# Sequence changes in a nanobody designed against a Knr4/Smi1-like protein

The target is a Knr4/Smi1-like domain-containing protein from an unclassified *Chryseobacterium*.

Target sequence: MKKVIFINKGLNNEDIKAVKCVDDKYMLLSYFVGQFRFLDDIQEVIDDLENVKNGLQTWGDIIYPLGNNWDIGYGNGSLDVENNVAYFLTGNKYNKSFKIPIQEFIDIMKDWKVFMT

Starting nanobody, numbered sequentially along the chain: QVQLQESGGGLVMTGGSLRLSCAVSGRVYTVPIMAWFRQAPGKEREFVSGMRLRPKETYSADSVKDRFTISRDKTKNTVYLQMNSLKPEDTAVYYCAALLKNYERPTFSESQVDYWGQGTQVTVSS

A model of the two together, with the target as the first chain:
Amino acid sequence: MKKVIFINKGLNNEDIKAVKCVDDKYMLLSYFVGQFRFLDDIQEVIDDLENVKNGLQTWGDIIYPLGNNWDIGYGNGSLDVENNVAYFLTGNKYNKSFKIPIQEFIDIMKDWKVFMT
Amino acid sequence: QVQLQESGGGLVMTGGSLRLSCAVSGRVYTVPIMAWFRQAPGKEREFVSGMRLRPKETYSADSVKDRFTISRDKTKNTVYLQMNSLKPEDTAVYYCAALLKNYERPTFSESQVDYWGQGTQVTVSS
């Protein structure tokens, strides 16, 4: 079952593509995915997650350099990856924390890239 | 705690180009947004250009739009300001700035800046 869907909201504006969660408990996932609007940014996320999944980098290698912001929704949450599980951690009382397998997260990001092509 | 060190300032003729660099050190992972400000003699410090580092978004003051480009080298902890078609009114001390809060719509008021560099002088002569 999908946790997010991709929608095109603009009849007059072709650049209004968005990510909508199918259930409010996945809202942090929709926020994270939808913040990446350019193909090279989306591909960078995919590459980072695949490198972590394949043991080529640690999660620390991804998050500690300058500008590697894995904040979700401008302070609404954060992303952590451990043991090939992606943890979406809330920063407020309005959103829920949850986890998904890293491969499911990668697949969602790949599907988003295709949709944004 | 974050430290910022600007370099690349100097004297240039009208119409010329300069590239400023800002080396970022310390807890660099805490910085989502970087910016350049400038202060001409007798004037208030003003926003020039800014960048959300991930996802990549850029912002420019109208007066420098299309002439100045902010960028970064992903392999370094360094942000750049490429200044083209320089004019005498671009003469100022240029400051690198770090914002530690990931504002959805940054205004680049000085109240949003958490760390400043020491500044580098740019002088554009006729």

All structures and shifts in binding described here come from computation, not from experiment.

## 1. R54Q + E104W

In the binder's CDR2 loop, R54 lies against target F36, N68, N69 and W70, hydrogen-bonds to N68 and forms a salt bridge with D48. Binder E104, in CDR3, rests on target Y74. With both replaced, predicted binding is much weaker, and the starting design remains the running best. The mutant has no reliable placement on the target, and the effects of the two changes cannot be separated.

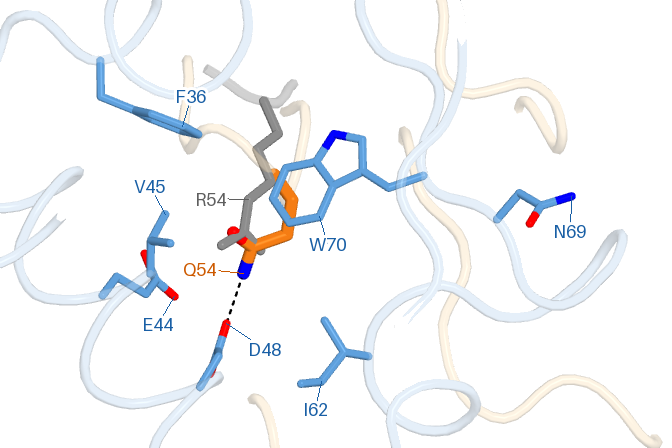
R54Q, with the old side chain in gray, the new one in orange and target residues, including F36, D48 and W70, in blue. Dashes in these pictures mark polar contacts in a single prediction; the discussion ignores those that don't recur across predictions.

## 2. P55R

Arginine replaces the CDR2 proline that sits against target Q35 and F36. The change is predicted to be highly damaging, and no dependable bound structure emerges. Proline restricts the backbone, so it may hold this loop in a shape that a flexible residue cannot maintain.

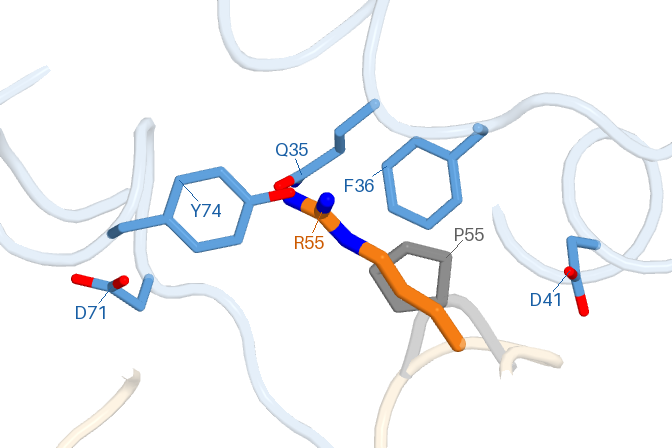
P55R, overlaid on the earlier design's pose, near target Q35, F36 and D41.

## 3. Y103W

Binder Y103, in CDR3, only grazes target Y74. Enlarging it to tryptophan is expected to reduce affinity sharply. The mutant's position on the target becomes uncertain, and so marginal a contact does not explain so large a loss.

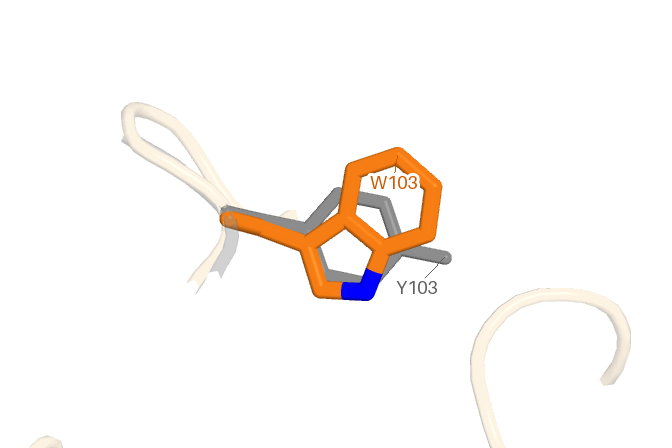
Y103W, overlaid on the earlier design's pose, with no target residue close enough to be drawn.

## 4. L53Y + N102H

Binder L53, in CDR2, contacts target L66 and G67, while N102, in CDR3, hydrogen-bonds to target D71. Placing aromatic rings at both positions is predicted to be very harmful. No convincing complex is obtained. Either ring could crowd a site suited to a smaller side chain, but the pair does not show which is responsible.

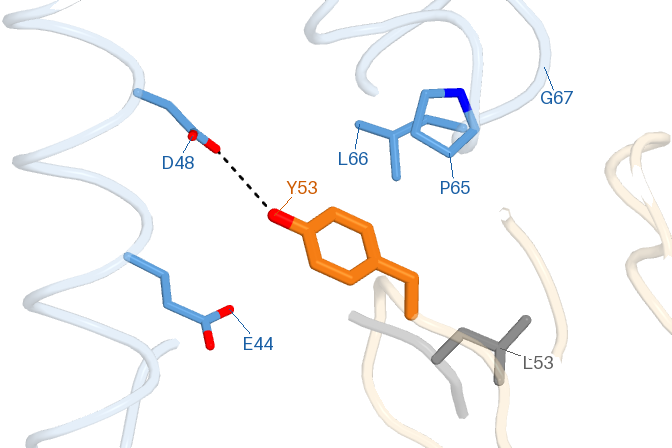
L53Y beside target P65, L66 and G67.

## 5. Y29W

This mutant exchanges the CDR1 tyrosine that leans on target Y64 for tryptophan. Predicted binding is far weaker, so the starting design is still the running best. The bound arrangement is unresolved, which suggests that keeping an aromatic ring here is not sufficient.

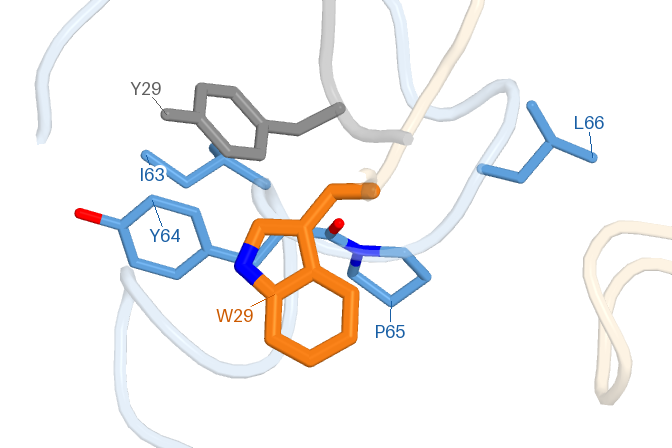
Y29W, superimposed on the earlier design's pose, with target I63, Y64, P65 and L66.

## 6. R54M

Methionine takes the place of binder R54, removing the charge that pairs with target D48 and the side chain that reaches N69 and W70. The change is predicted to be advantageous, and this mutant becomes the running best.

M54 nestles among target F36, D41, E44 and N68. Nearby, binder K56 gains salt bridges with target D41 and E44, and binder N102 settles against D71. A flexible, nonpolar chain probably suits the surface beside F36, while leaving K56 to engage the acidic helix.

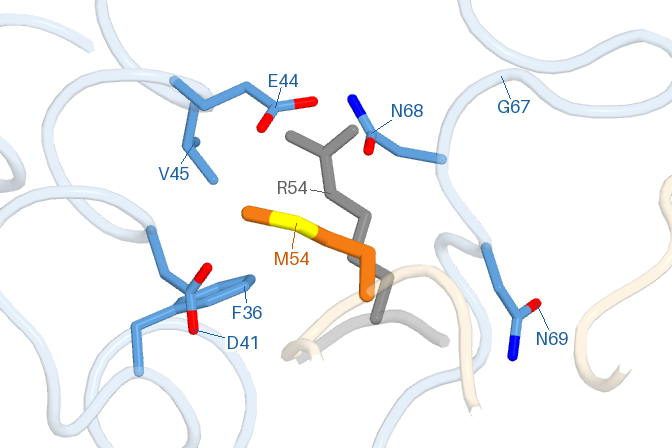
R54M among target F36, D41, E44 and N68.

## 7. Y29R

With M54 in place, binder Y29 only brushes target I63, Y64 and P65. An arginine here is expected to reduce affinity greatly. The mutant cannot be placed with confidence, so no contact accounts for the loss. Added positive charge is evidently not favored everywhere, despite the many acidic residues at the target site.

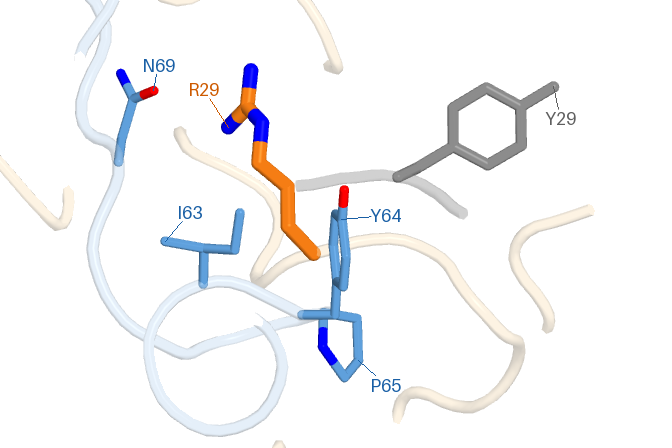
Y29R, laid onto the earlier design's pose, near target I63, Y64, P65 and N69.

## 8. N102D

Binder N102 hydrogen-bonds to target D71 and lies against D71 and Y74. Aspartate keeps its shape but adds a negative charge. Predicted binding is weaker, and the change is dropped. D102 still meets Y74, and binder R72 gains contact with target L66, but the new carboxylate sits close to that of D71. Repulsion in place of a hydrogen bond is the likely cost.

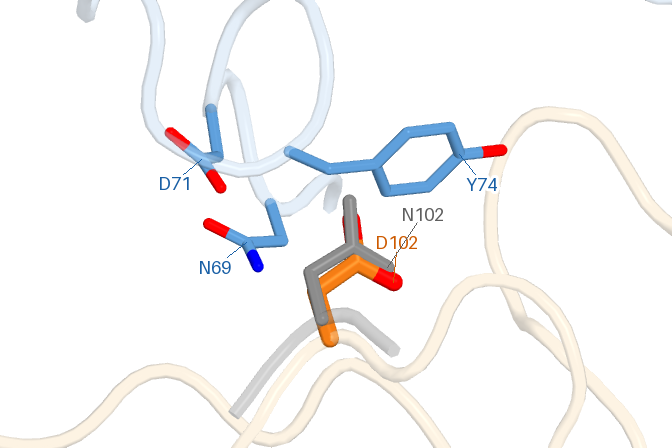
N102D facing target N69, D71 and Y74.

## 9. P32F + K56R

Binder P32, in CDR1, scarcely reaches target N69. K56, in CDR2, forms salt bridges with target D41 and E44 and a backbone hydrogen bond to D41. Together the changes are predicted to be harmful.

F32 now contacts N69 and D71, and R56 pairs with D40 and D41, leaving E44. Binder Y29 and L53 gain contacts, but V24 parts from target P65, and T30 from I63 and Y64. The losses may outweigh the gains, although neither change can be blamed alone.

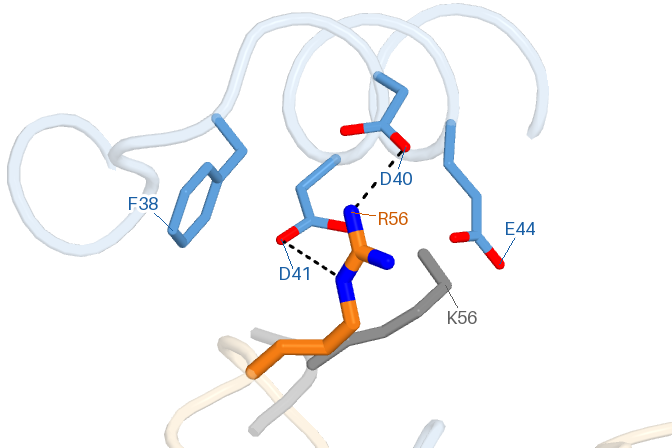
K56R alongside target F38, D40, D41 and E44.

## 10. P55S

Binder P55, still against target Q35 and F36, becomes a small, polar serine. This is predicted to be severely damaging, and it leaves no well-defined complex. Since both a long and a short replacement fare badly, the proline ring itself probably matters, through its rigidity or its nonpolar contact with F36.

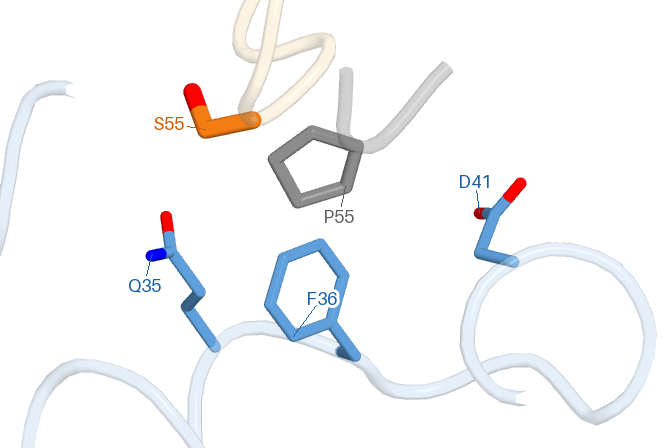
P55S next to target Q35, F36 and D41.

## 11. Y29E

Glutamate replaces binder Y29, which lightly touches target I63, Y64 and P65. The change is expected to enhance affinity and joins R54M in the running best. E29 merely skims Y64 and P65, so direct contacts do not explain the gain. An indirect effect on the shape or charge of CDR1 might distinguish glutamate from tryptophan and arginine.

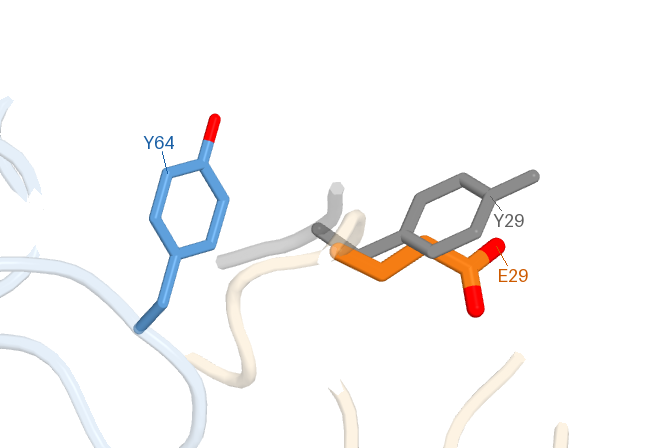
Y29E near target Y64.

## 12. K56Y + E104V

This mutant removes the charges of binder K56, the partner of target D41 and E44, and binder E104, which rests on target Y74. Predicted binding is much weaker than for the running best, and no trustworthy pose is found. Tyrosine cannot reproduce the lysine's salt bridges, a plausible cause, but the shorter, branched valine may also contribute.

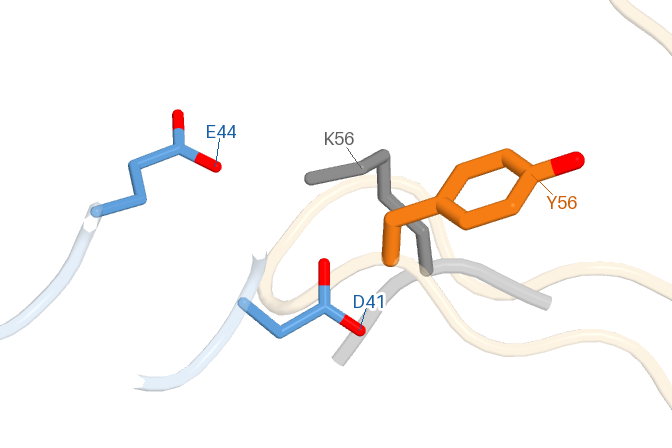
K56Y opposite target D41 and E44.

## 13. M54F

Binder M54 fits against target F36, D41 and E44, and phenylalanine offers a bulkier, stiffer nonpolar group. A large reduction in affinity is expected. The ring keeps those neighbors and also reaches V45 and N68, but binder K56 loses its backbone hydrogen bond to D41 and its salt bridge with E44. The extra packing appears to come at the expense of K56.

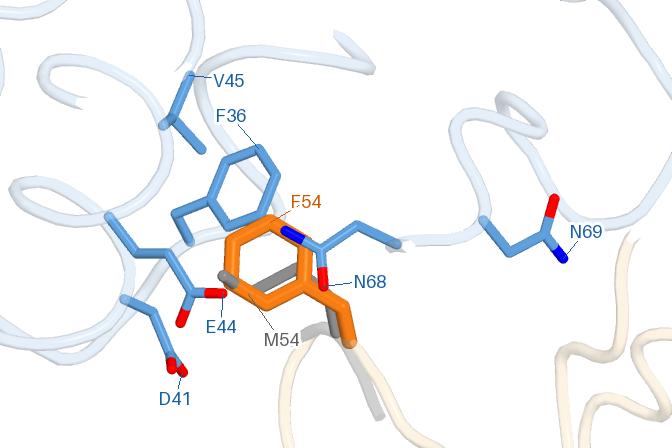
M54F surrounded by target F36, D41, E44, V45 and N68.

## 14. M54K

Lysine is unbranched like binder M54 but brings a positive charge to the site lined by target F36, D41 and E44. The change is predicted to be strongly harmful. K54 contacts F36, E44 and N68 and forms a salt bridge with D48, while binder K56 trades its bridges with D41 and E44 for a pairing with D40. That displacement may cost more than the new bridge returns.

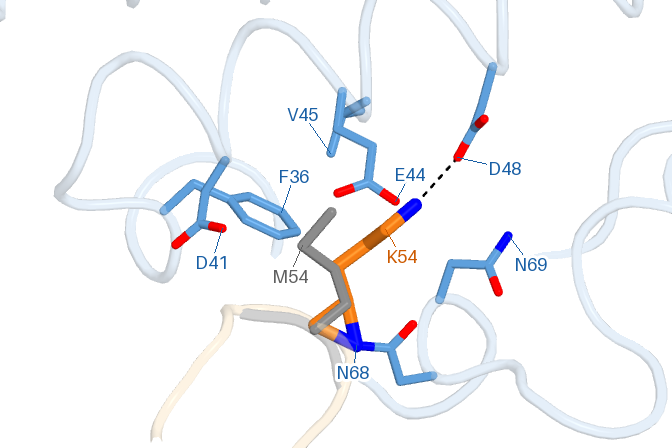
M54K with target F36, D41, E44 and D48.

## 15. V28S + T30S

Two CDR1 residues become serine: V28, at the fringe of target Y64, and T30, which lies against I63 and Y64. Predicted binding is stronger, and both changes enter the running best.

S28 makes no lasting contact, whereas S30 hydrogen-bonds to the backbone of target I63 and G67 and sits against Y64 and W70. Binder R27 also gains contact with Y64 and a hydrogen bond to the G60 backbone. Smaller polar side chains may let the loop seat more closely, though neither change is tested alone.

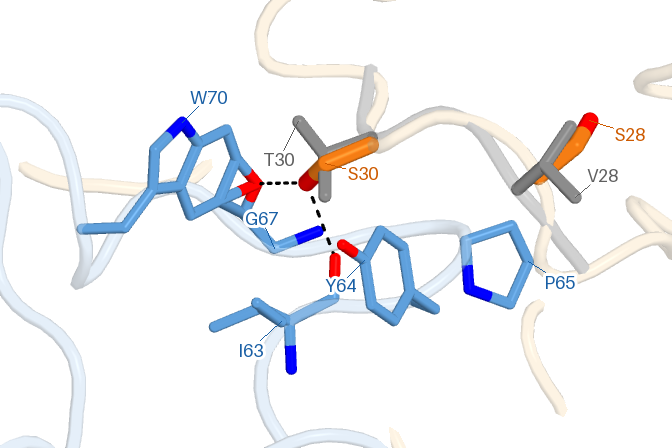
V28S + T30S beside target I63, Y64, G67 and W70.

## 16. M54K

Lysine is introduced again, now alongside the CDR1 serines. Here binder M54 touches target F36, D41 and E44 and makes a backbone hydrogen bond to N68. The change is predicted to be damaging, though less so than before.

K54 retains that hydrogen bond and forms salt bridges with E44 and D48, but no longer packs against D41. Binder K56 keeps its partners, which may explain the milder penalty. The cost of stripping water from a charged group could be why both lysine and arginine trail methionine.

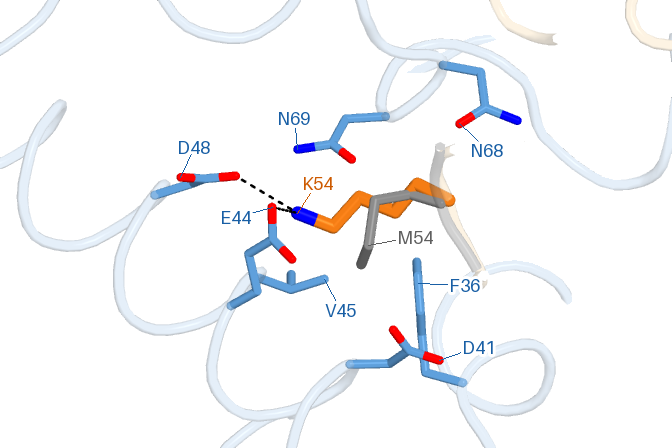
M54K amid target F36, E44, D48 and N68.

## 17. R27Y

Binder R27, in CDR1, hydrogen-bonds to the backbone of target G60, forms a salt bridge with D61 and lies along Y64. With tyrosine in its place, predicted binding is weaker, and arginine is retained. Y27 makes only glancing contact with Y64, so the lost polar interactions and packing probably account for the decline.

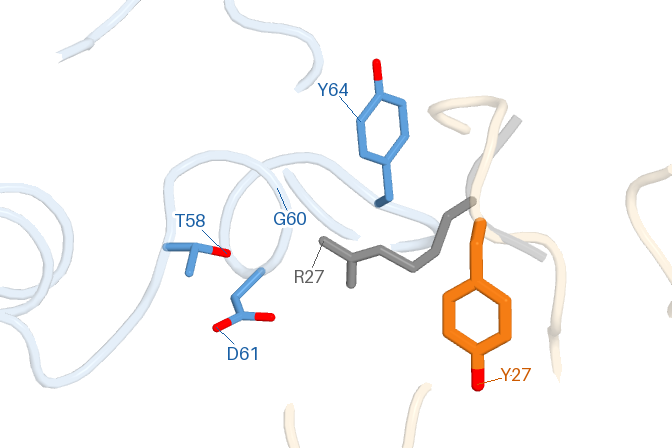
R27Y near target T58, G60, D61 and Y64.

## What the predictions favor

The best design overall is mutant 15, which carries V28S + Y29E + T30S + R54M. Its interface is modelled with confidence, and its predicted binding is much stronger than that of the starting nanobody.

Final sequence: QVQLQESGGGLVMTGGSLRLSCAVSGRSESVPIMAWFRQAPGKEREFVSGMRLMPKETYSADSVKDRFTISRDKTKNTVYLQMNSLKPEDTAVYYCAALLKNYERPTFSESQVDYWGQGTQVTVSS

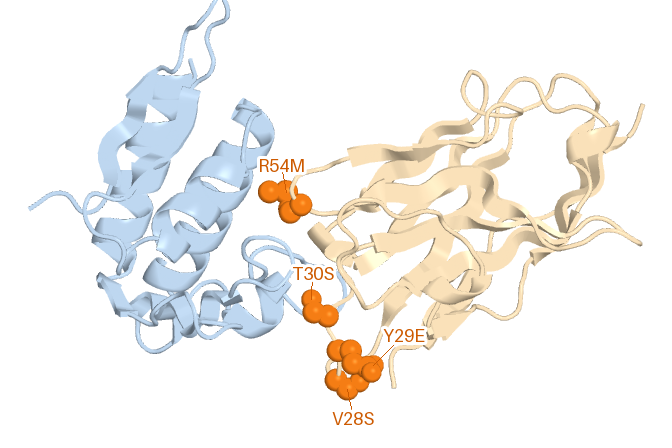
The final complex, with the target in pale blue, the binder in pale orange and side chains that differ from the start as orange spheres.

In CDR2, the predictions favor a flexible, nonpolar methionine at 54 beside target F36, proline at 55, and a lysine at 56 that can reach both target D41 and E44. In CDR1, they favor arginine at 27 opposite target G60 and D61, glutamate at 29, and the serine pair at 28 and 30, with S30 bonding to the target's backbone.

In CDR3, a neutral amide at 102 suits target D71, and Y103 and E104 are best left in place, although E104 is never changed alone. Other binder residues support the modelled interface: V24, M34 and L53 gather around target L66, while framework R72 pairs with target E44, and K74 with E44 and D48.

The predictions argue against an aromatic ring or positive charge at 54, loss of the proline at 55, an acid at 102, tyrosine at 27, tryptophan at 29 or 103, and arginine at 29. Added packing or a new salt bridge does not ensure stronger predicted binding, particularly when it draws binder K56 away from target E44.